Engineer: How can a binder cover a helical surface where greasy side chains sit among charged ones? The target is Regulator of sigma D from Yersinia pseudotuberculosis serotype I: MLNRLESLTQRVGGSNELIDQWLHARKELLVSYCTVIGIKPQKEKHTPLNAKTLENFCHNLVDYLSSGHFHIYDRIIKEVEGASSPKMALTAKIHPALKNNTQTIMAFHDRYTNIEIDDDSCTEYQQALSDIGEALDARFKLEDQLIQWAAESWQAAQLADADKKSQVN

The starting 64-residue minibinder is: SKEEAIRTLRQYLKVSYQQYYDTRIKIDAVPPGSKEDKALKAELERIKKRIDSLLEQLQAVRAQ

Predicted structure:
């Protein structure tokens, strides 16, 4: 996930402030996830670091889902609505996938915000960490198609504008 | 408290986010340009405005 984010940021970073904010929020989320999975689940460990780290990850899940992706997503959808196109069929498949993915992420948040991990829940917690990691990967794959497309459209527009300025000068 | 306000705003964002995708799915199931399509898109705009308002409130609370 982090390697794919770094590659995407190199390709599209700086092309649009909304994309940059979105990718920044994703980086914060991924860093918090890596911190959590680097801490062994310990049933007696309600230490401030472990509990705070899990709480921070849960907060970043909700913040990521709510970050400015709606503005970029709506812009892409508006480009498709004027035509029957493969992009319109793709977005119709994406919406149920994003809904189900959002429910999975919110279920993790609801389960693990303010929870204490004990002996009986340690295996369930390990599985939940693996499952949320898979859910995040699936979500980023859906989003990356949209981000890449939007960034290429805006980069093409920026290059056309720069060529006009060069030709005039 | 600040932490309690943040928790409440996140819960409202969660509900609004689910409403957003439910509305998007309904839009996908109706003919483009139909009366139903236009009504659902108007509902979607109201949901987006609520999400924007909740995000502004969250930012303001965090800045305190």
């Amino acid at each position: 996930m982090l390697n794919r984010l770094e590659s995407l940021t190199q390709r599209v970073g700086g092309s649009n402030e909304l994309i940059d904010q979105w990718l920044h929020a994703r980086k914060e989320l991924l860093v918090s996830y890596c911190t959590v999975i680097g801490i062994k689940p310990q049933k007696e460990k309600h230490t401030p670091l472990n509990a705070k780290t899990l709480e921070n990850f849960c907060h970043n899940l909700v913040d990521y889902l709510s970050s400015g992706h709606f503005h970029i997503y709506d812009r892409i959808i508006k480009e498709v609505e004027g035509a029957s196109s493969p992009k319109m069929a793709l977005t119709a498949k994406i919406h149920p996938a994003l809904k189900n993915n959002t429910q999975t992420i919110m279920a993790f948040h609801d389960r693990y915000t303010n929870i204490e991990i004990d002996d009986d829940s340690c295996t369930e917690y390990q599985q939940a960490l693996s499952d949320i990691g898979e859910a995040l990967d699936a979500r980023f794959k859906l989003e990356d198609q949209l981000i890449q497309w939007a960034a290429e459209s805006w980069q093409a527009a920026q290059l056309a504008d720069a060529d006009k300025k060069s030709q005039v000068n | 408290s600040k932490e309690e306000a943040i928790r409440t705003l996140r819960q409202y964002l969660k509900v609004s986010y689910q409403q957003y995708y439910d509305t998007r799915i309904k839009i996908d199931a109706v003919p483009p340009g139909s009366k139903e399509d236009k009504a659902l898109k108007a509902e979607l705009e109201r949901i987006k405005k609520r999400i924007d308002s909740l995000l502004e409130q969250l930012q303001a609370v965090r800045a305190q």

Analyst: It must balance packing against polar pairing. All structures and outcomes here are predictions, not experimental findings. Each mutant is compared with the template, the best design so far. Changed residues are the binder's; the partners they touch are the target's.

Engineer: On helix 1, K14 pairs with D110, Y17 touches L65, F70 and T102, Y21 hydrogen-bonds to H69, and I25 meets H95, P96 and K99. Is binding better after K14→Y + Y17→Q + Y21→F + I25→E?

Analyst: No, it's predicted worse. Y14, Q17 and F21 find packing, but the D110 and H69 bonds vanish and E25 only grazes the target. Several losses may contribute.

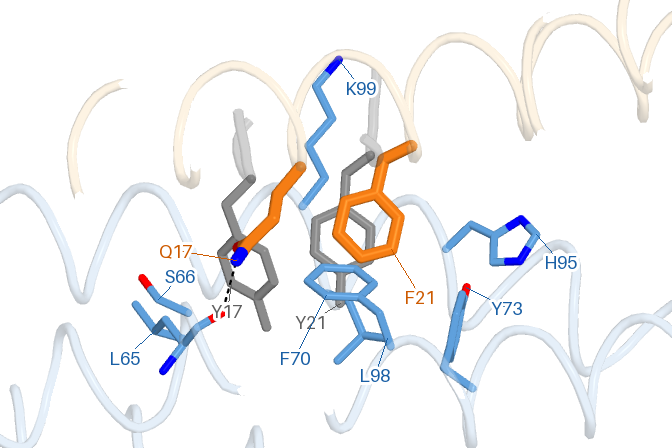
Y17→Q + Y21→F near target L65, F70 and Y73, with old side chains gray, new ones orange and target residues blue. Throughout, dashed lines are the polar contacts of just the one model drawn; some don't hold up in repeat predictions, and the text doesn't count them.

Engineer: Would Y17→Q alone, replacing the ring against L65, F70 and T102, help or hurt?

Analyst: Hurt, by prediction. Q17 keeps only L65 and F70. Binder R24 and I25 also lose packing, which may matter.

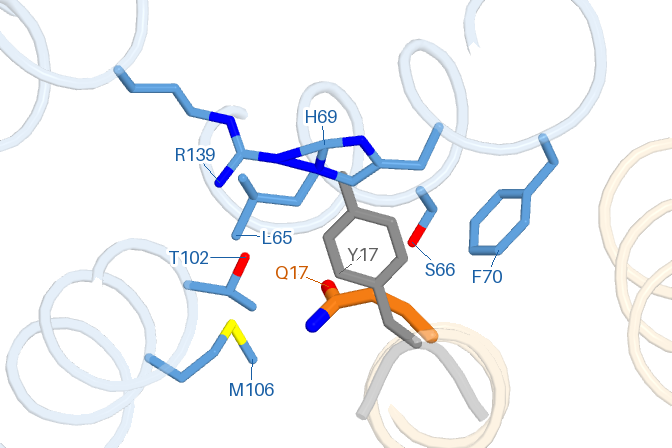
Y17→Q near target L65, F70 and T102.

Engineer: D28 hydrogen-bonds to H95, and helix 2's K41 pairs with E81. Tell me plainly whether D28→E + K41→E helps or harms.

Analyst: It harms predicted binding. No reliable placement emerges, so repulsion between E41 and target E81 is only a guess.

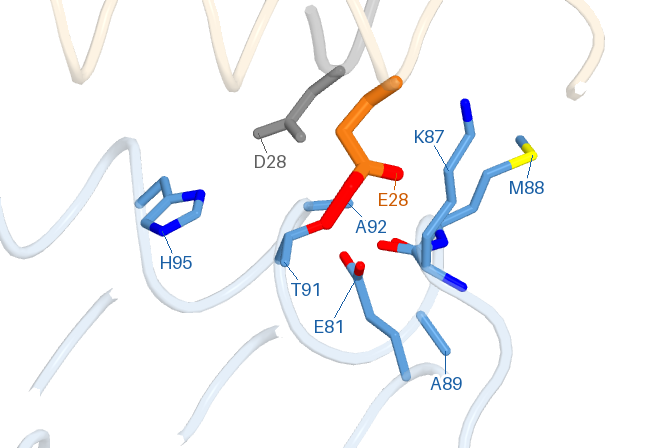
D28→E near target T91, A92 and H95.

Engineer: Back at the tyrosine touching L65, F70 and T102, is Y17→E a gain or a loss?

Analyst: A predicted gain, making this the template. E17 touches L65 and F70 just as glutamine does, so its own contacts don't explain the difference. New hydrogen bonds from binder Q18 to Q103 and Y21 to R139 might.

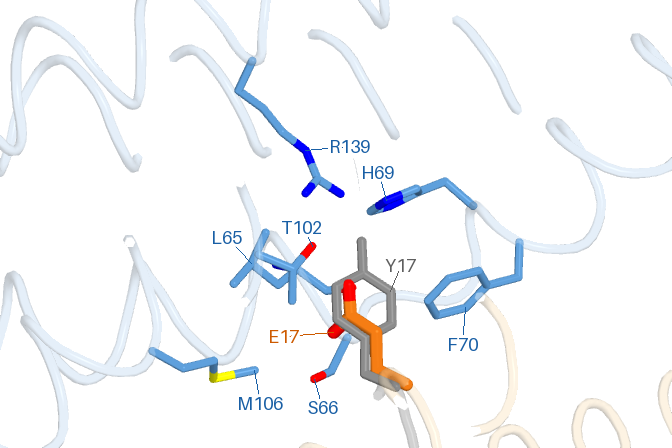
Y17→E near target L65, F70 and R139.

Engineer: Besides those contacts at 17 and 21, binder K48 pairs with D74 and D52 bonds to H71. Does E17→F + Y21→Q + K48→E + D52→E undermine the template?

Analyst: Yes, predicted binding is far worse, with no dependable pose. E48 may repel target D74, but no change is isolated.

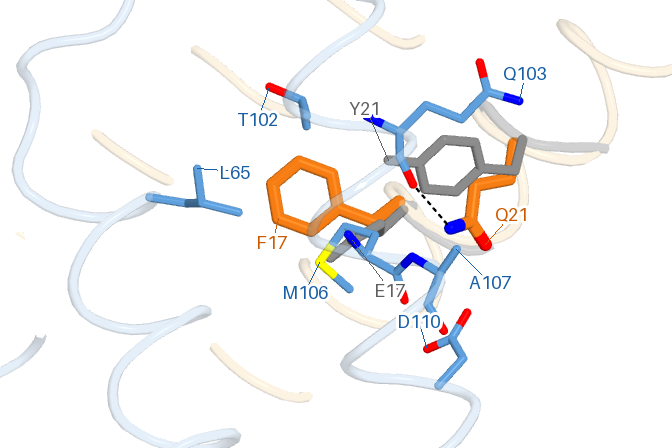
Y21→Q + E17→F near target L65, T102 and M106, with the old binder laid onto the new pose.

Engineer: E17 touches L65 and F70. On helix 2, K41 grazes E81, L44 grazes D74, and L55 meets S66 and S67. Is binding better after E17→F + K41→R + L44→N + L55→Y?

Analyst: Better, as modelled, and all four carry forward. F17 adds S66, T102 and M106, R41 forms a salt bridge with E81, and Y55 adds D63, while N44 stays marginal. Broader packing and charge pairing plausibly share the credit.

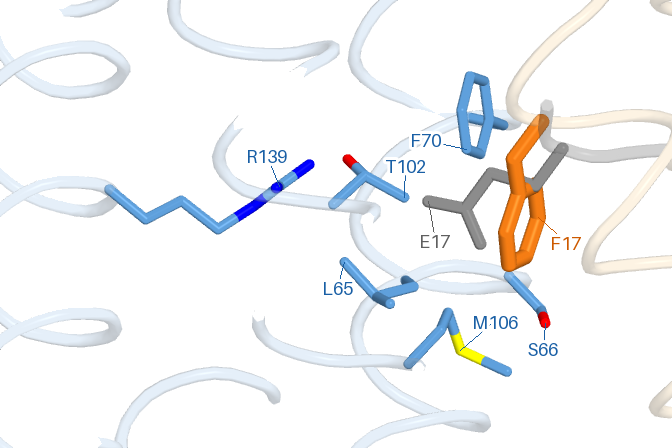
E17→F near target L65, F70, T102 and M106.

Engineer: Q18 hydrogen-bonds to Q103, and Y21 to H69 and R139. Would Q18→M + Y21→F help or hurt?

Analyst: Probably hurt, the prediction suggests. Both replacements lie against K99 and nearby residues, but that packing may not repay the lost hydrogen bonds.

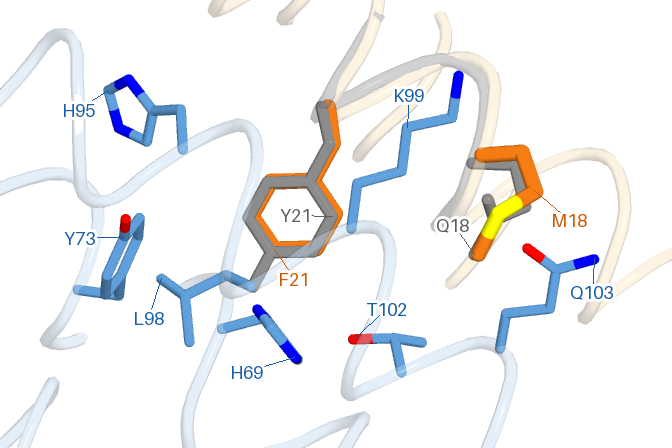
Y21→F + Q18→M near target H69, K99 and Q103.

Engineer: D28 bonds to T91 and H95, while Y55 covers D63, S66 and S67. Tell me whether D28→Q + Y55→L helps or harms.

Analyst: It harms predicted binding greatly. Q28 keeps bonding to T91 but only rests against H95, and L55 reaches just S66. Removing the carboxylate, the ring or both could be responsible.

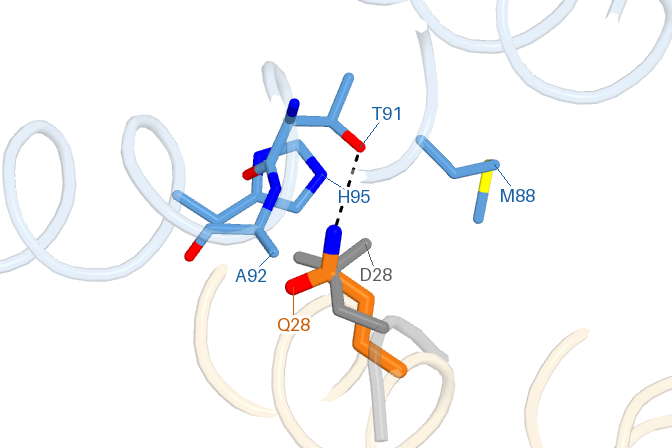
D28→Q near target T91, A92 and H95.

Engineer: Y21 bonds to H69 and R139, and R24 pairs with D74 and E81. Is Y21→F + R24→M a gain or a loss?

Analyst: A predicted loss. Both still touch H95, but those polar links disappear, as does binder R41's bridge to E81. Packing seemingly fails to compensate here.

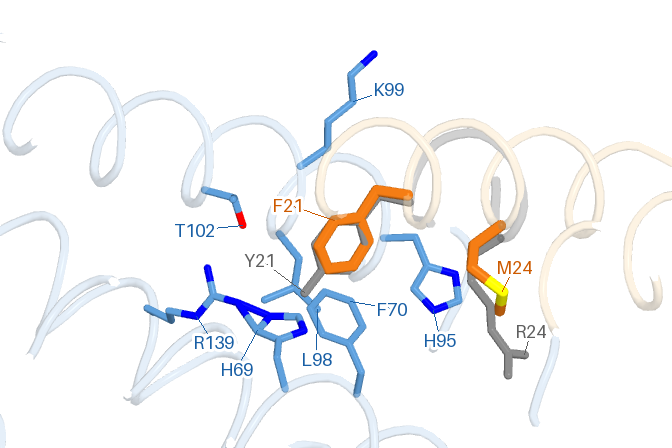
Y21→F + R24→M near target H69, H95 and R139.

Engineer: R10 touches H109, Y21 lies against L98 and K99, I25 covers H95 and P96, and K48 pairs with D74. Does R10→T + Y21→T + I25→N + K48→Y undermine the template?

Analyst: Yes, predicted binding falls, and the binder shifts. T10 meets V62, T21 retains only K99, N25 keeps its partners, and Y48 trades D74 for H71. Losing the ring at 21 and the salt bridge may loosen the fit.

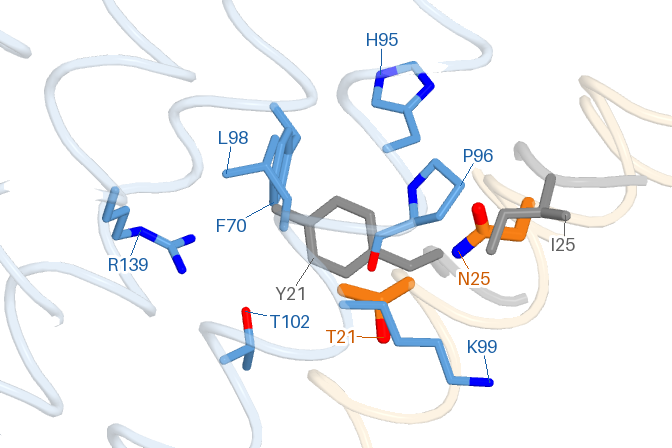
Y21→T + I25→N near target H95, P96 and K99.

Engineer: R10 rests on H109, and R24 bridges D74 and E81. Is binding better after R10→V + R24→K?

Analyst: Better in the prediction, so this becomes the template. V10 keeps H109, K24 keeps D74 and H95 without E81, and binder Q11 gains a hydrogen bond to D110. Smaller side chains may settle more easily, though neither change is isolated.

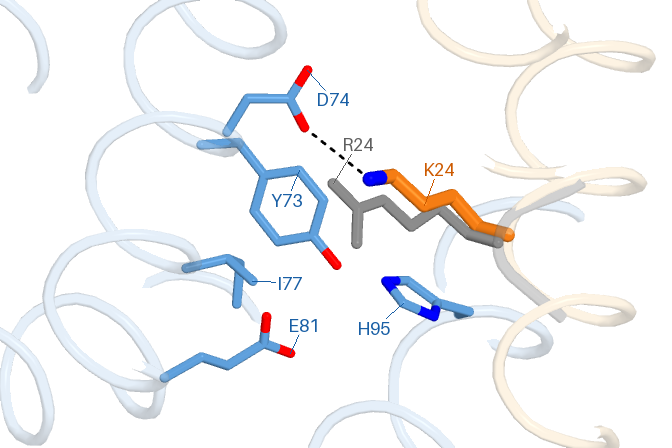
R24→K near target D74, E81 and H95.

Engineer: Q18 bonds to Q103, Y21 to H69 and R139, K24 to D74, and D28 to T91 and H95. Would Q18→M + Y21→F + K24→M + D28→L help or hurt?

Analyst: Neither, really, as computed; the template stays. Those bonds go, but M18 adds T102, F21 adds F70, Y73 and H95, and M24 and L28 reach I77. A wider nonpolar patch may offset the losses.

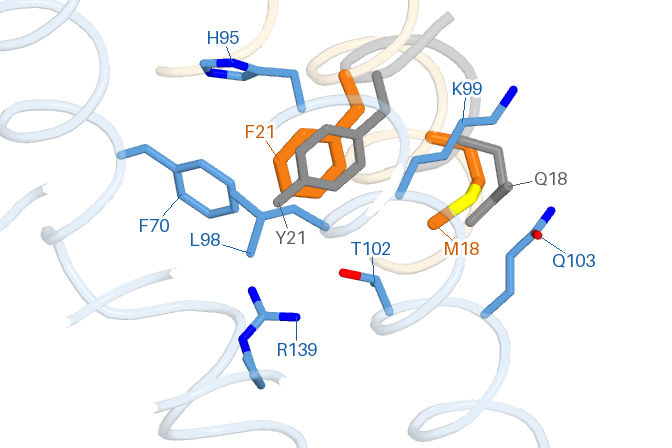
Y21→F + Q18→M near target F70, K99 and Q103.

Engineer: V10 touches H109, and A29 has no steady partner. Tell me whether V10→Y + A29→D helps or harms.

Analyst: Neither; predicted binding is about level, and the template stays. Y10 adds V62 and D29 brushes M88, perhaps offset by lost hydrogen bonds to D110 and H71.

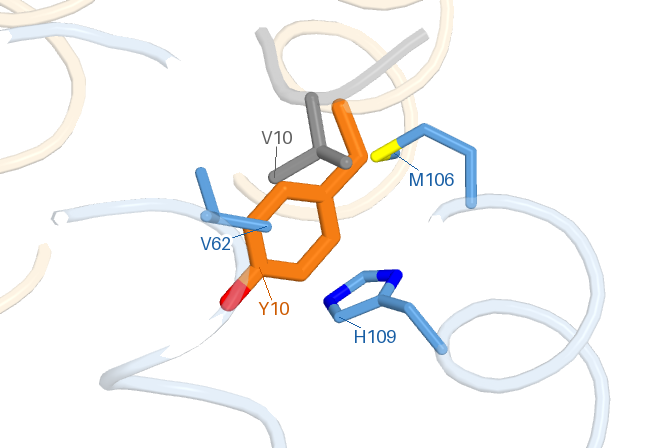
V10→Y near target V62, M106 and H109.

Engineer: With I25 against H95 and P96, and A29 unpartnered, is I25→Y + A29→D a gain or a loss?

Analyst: A large predicted loss. Y25 keeps those partners and D29 finds none, while binder Q11 and Q18 lose hydrogen bonds and F17 loses M106. Since the previous mutant tolerates D29, tyrosine's bulk is the likelier cause.

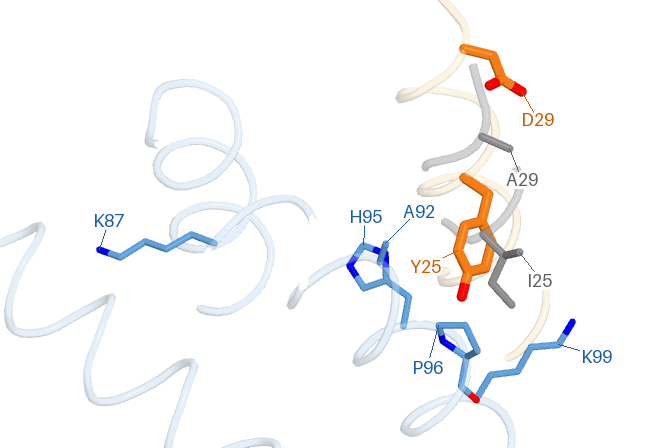
I25→Y + A29→D near target H95 and P96.

Engineer: Which design leads overall?

Analyst: The one carrying R10→V + Y17→F + R24→K + K41→R + L44→N + L55→Y, predicted to bind far better than the start: SKEEAIRTLVQYLKVSFQQYYDTKIKIDAVPPGSKEDKALRAENERIKKRIDSLYEQLQAVRAQ

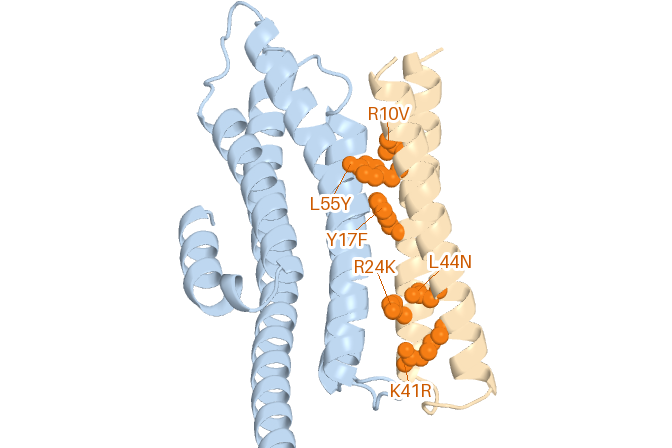
The final complex, target pale blue and binder pale orange, with side chains that differ from the start as orange spheres.

Engineer: What does this target want?

Analyst: The predictions favor an aromatic center on binder helix 1: F17 against L65, F70 and M106, Y20 against F70 and Y73, and Y21 bonding to H69 and R139. Nearby, they favor isoleucine at 25 and an aspartate at 28 reaching T91 and H95, with helix 2's Y55 covering D63, S66 and S67.

Around these, they favor complementary charges: binder K14 facing D110, D22 facing K99, K24 and K48 facing D74, and R41 facing E81. They argue against acids at 41 or 48, a bulky ring at 25, and removing polar bonds without enough compensating packing. Most changes come in groups, so these individual preferences remain inferences.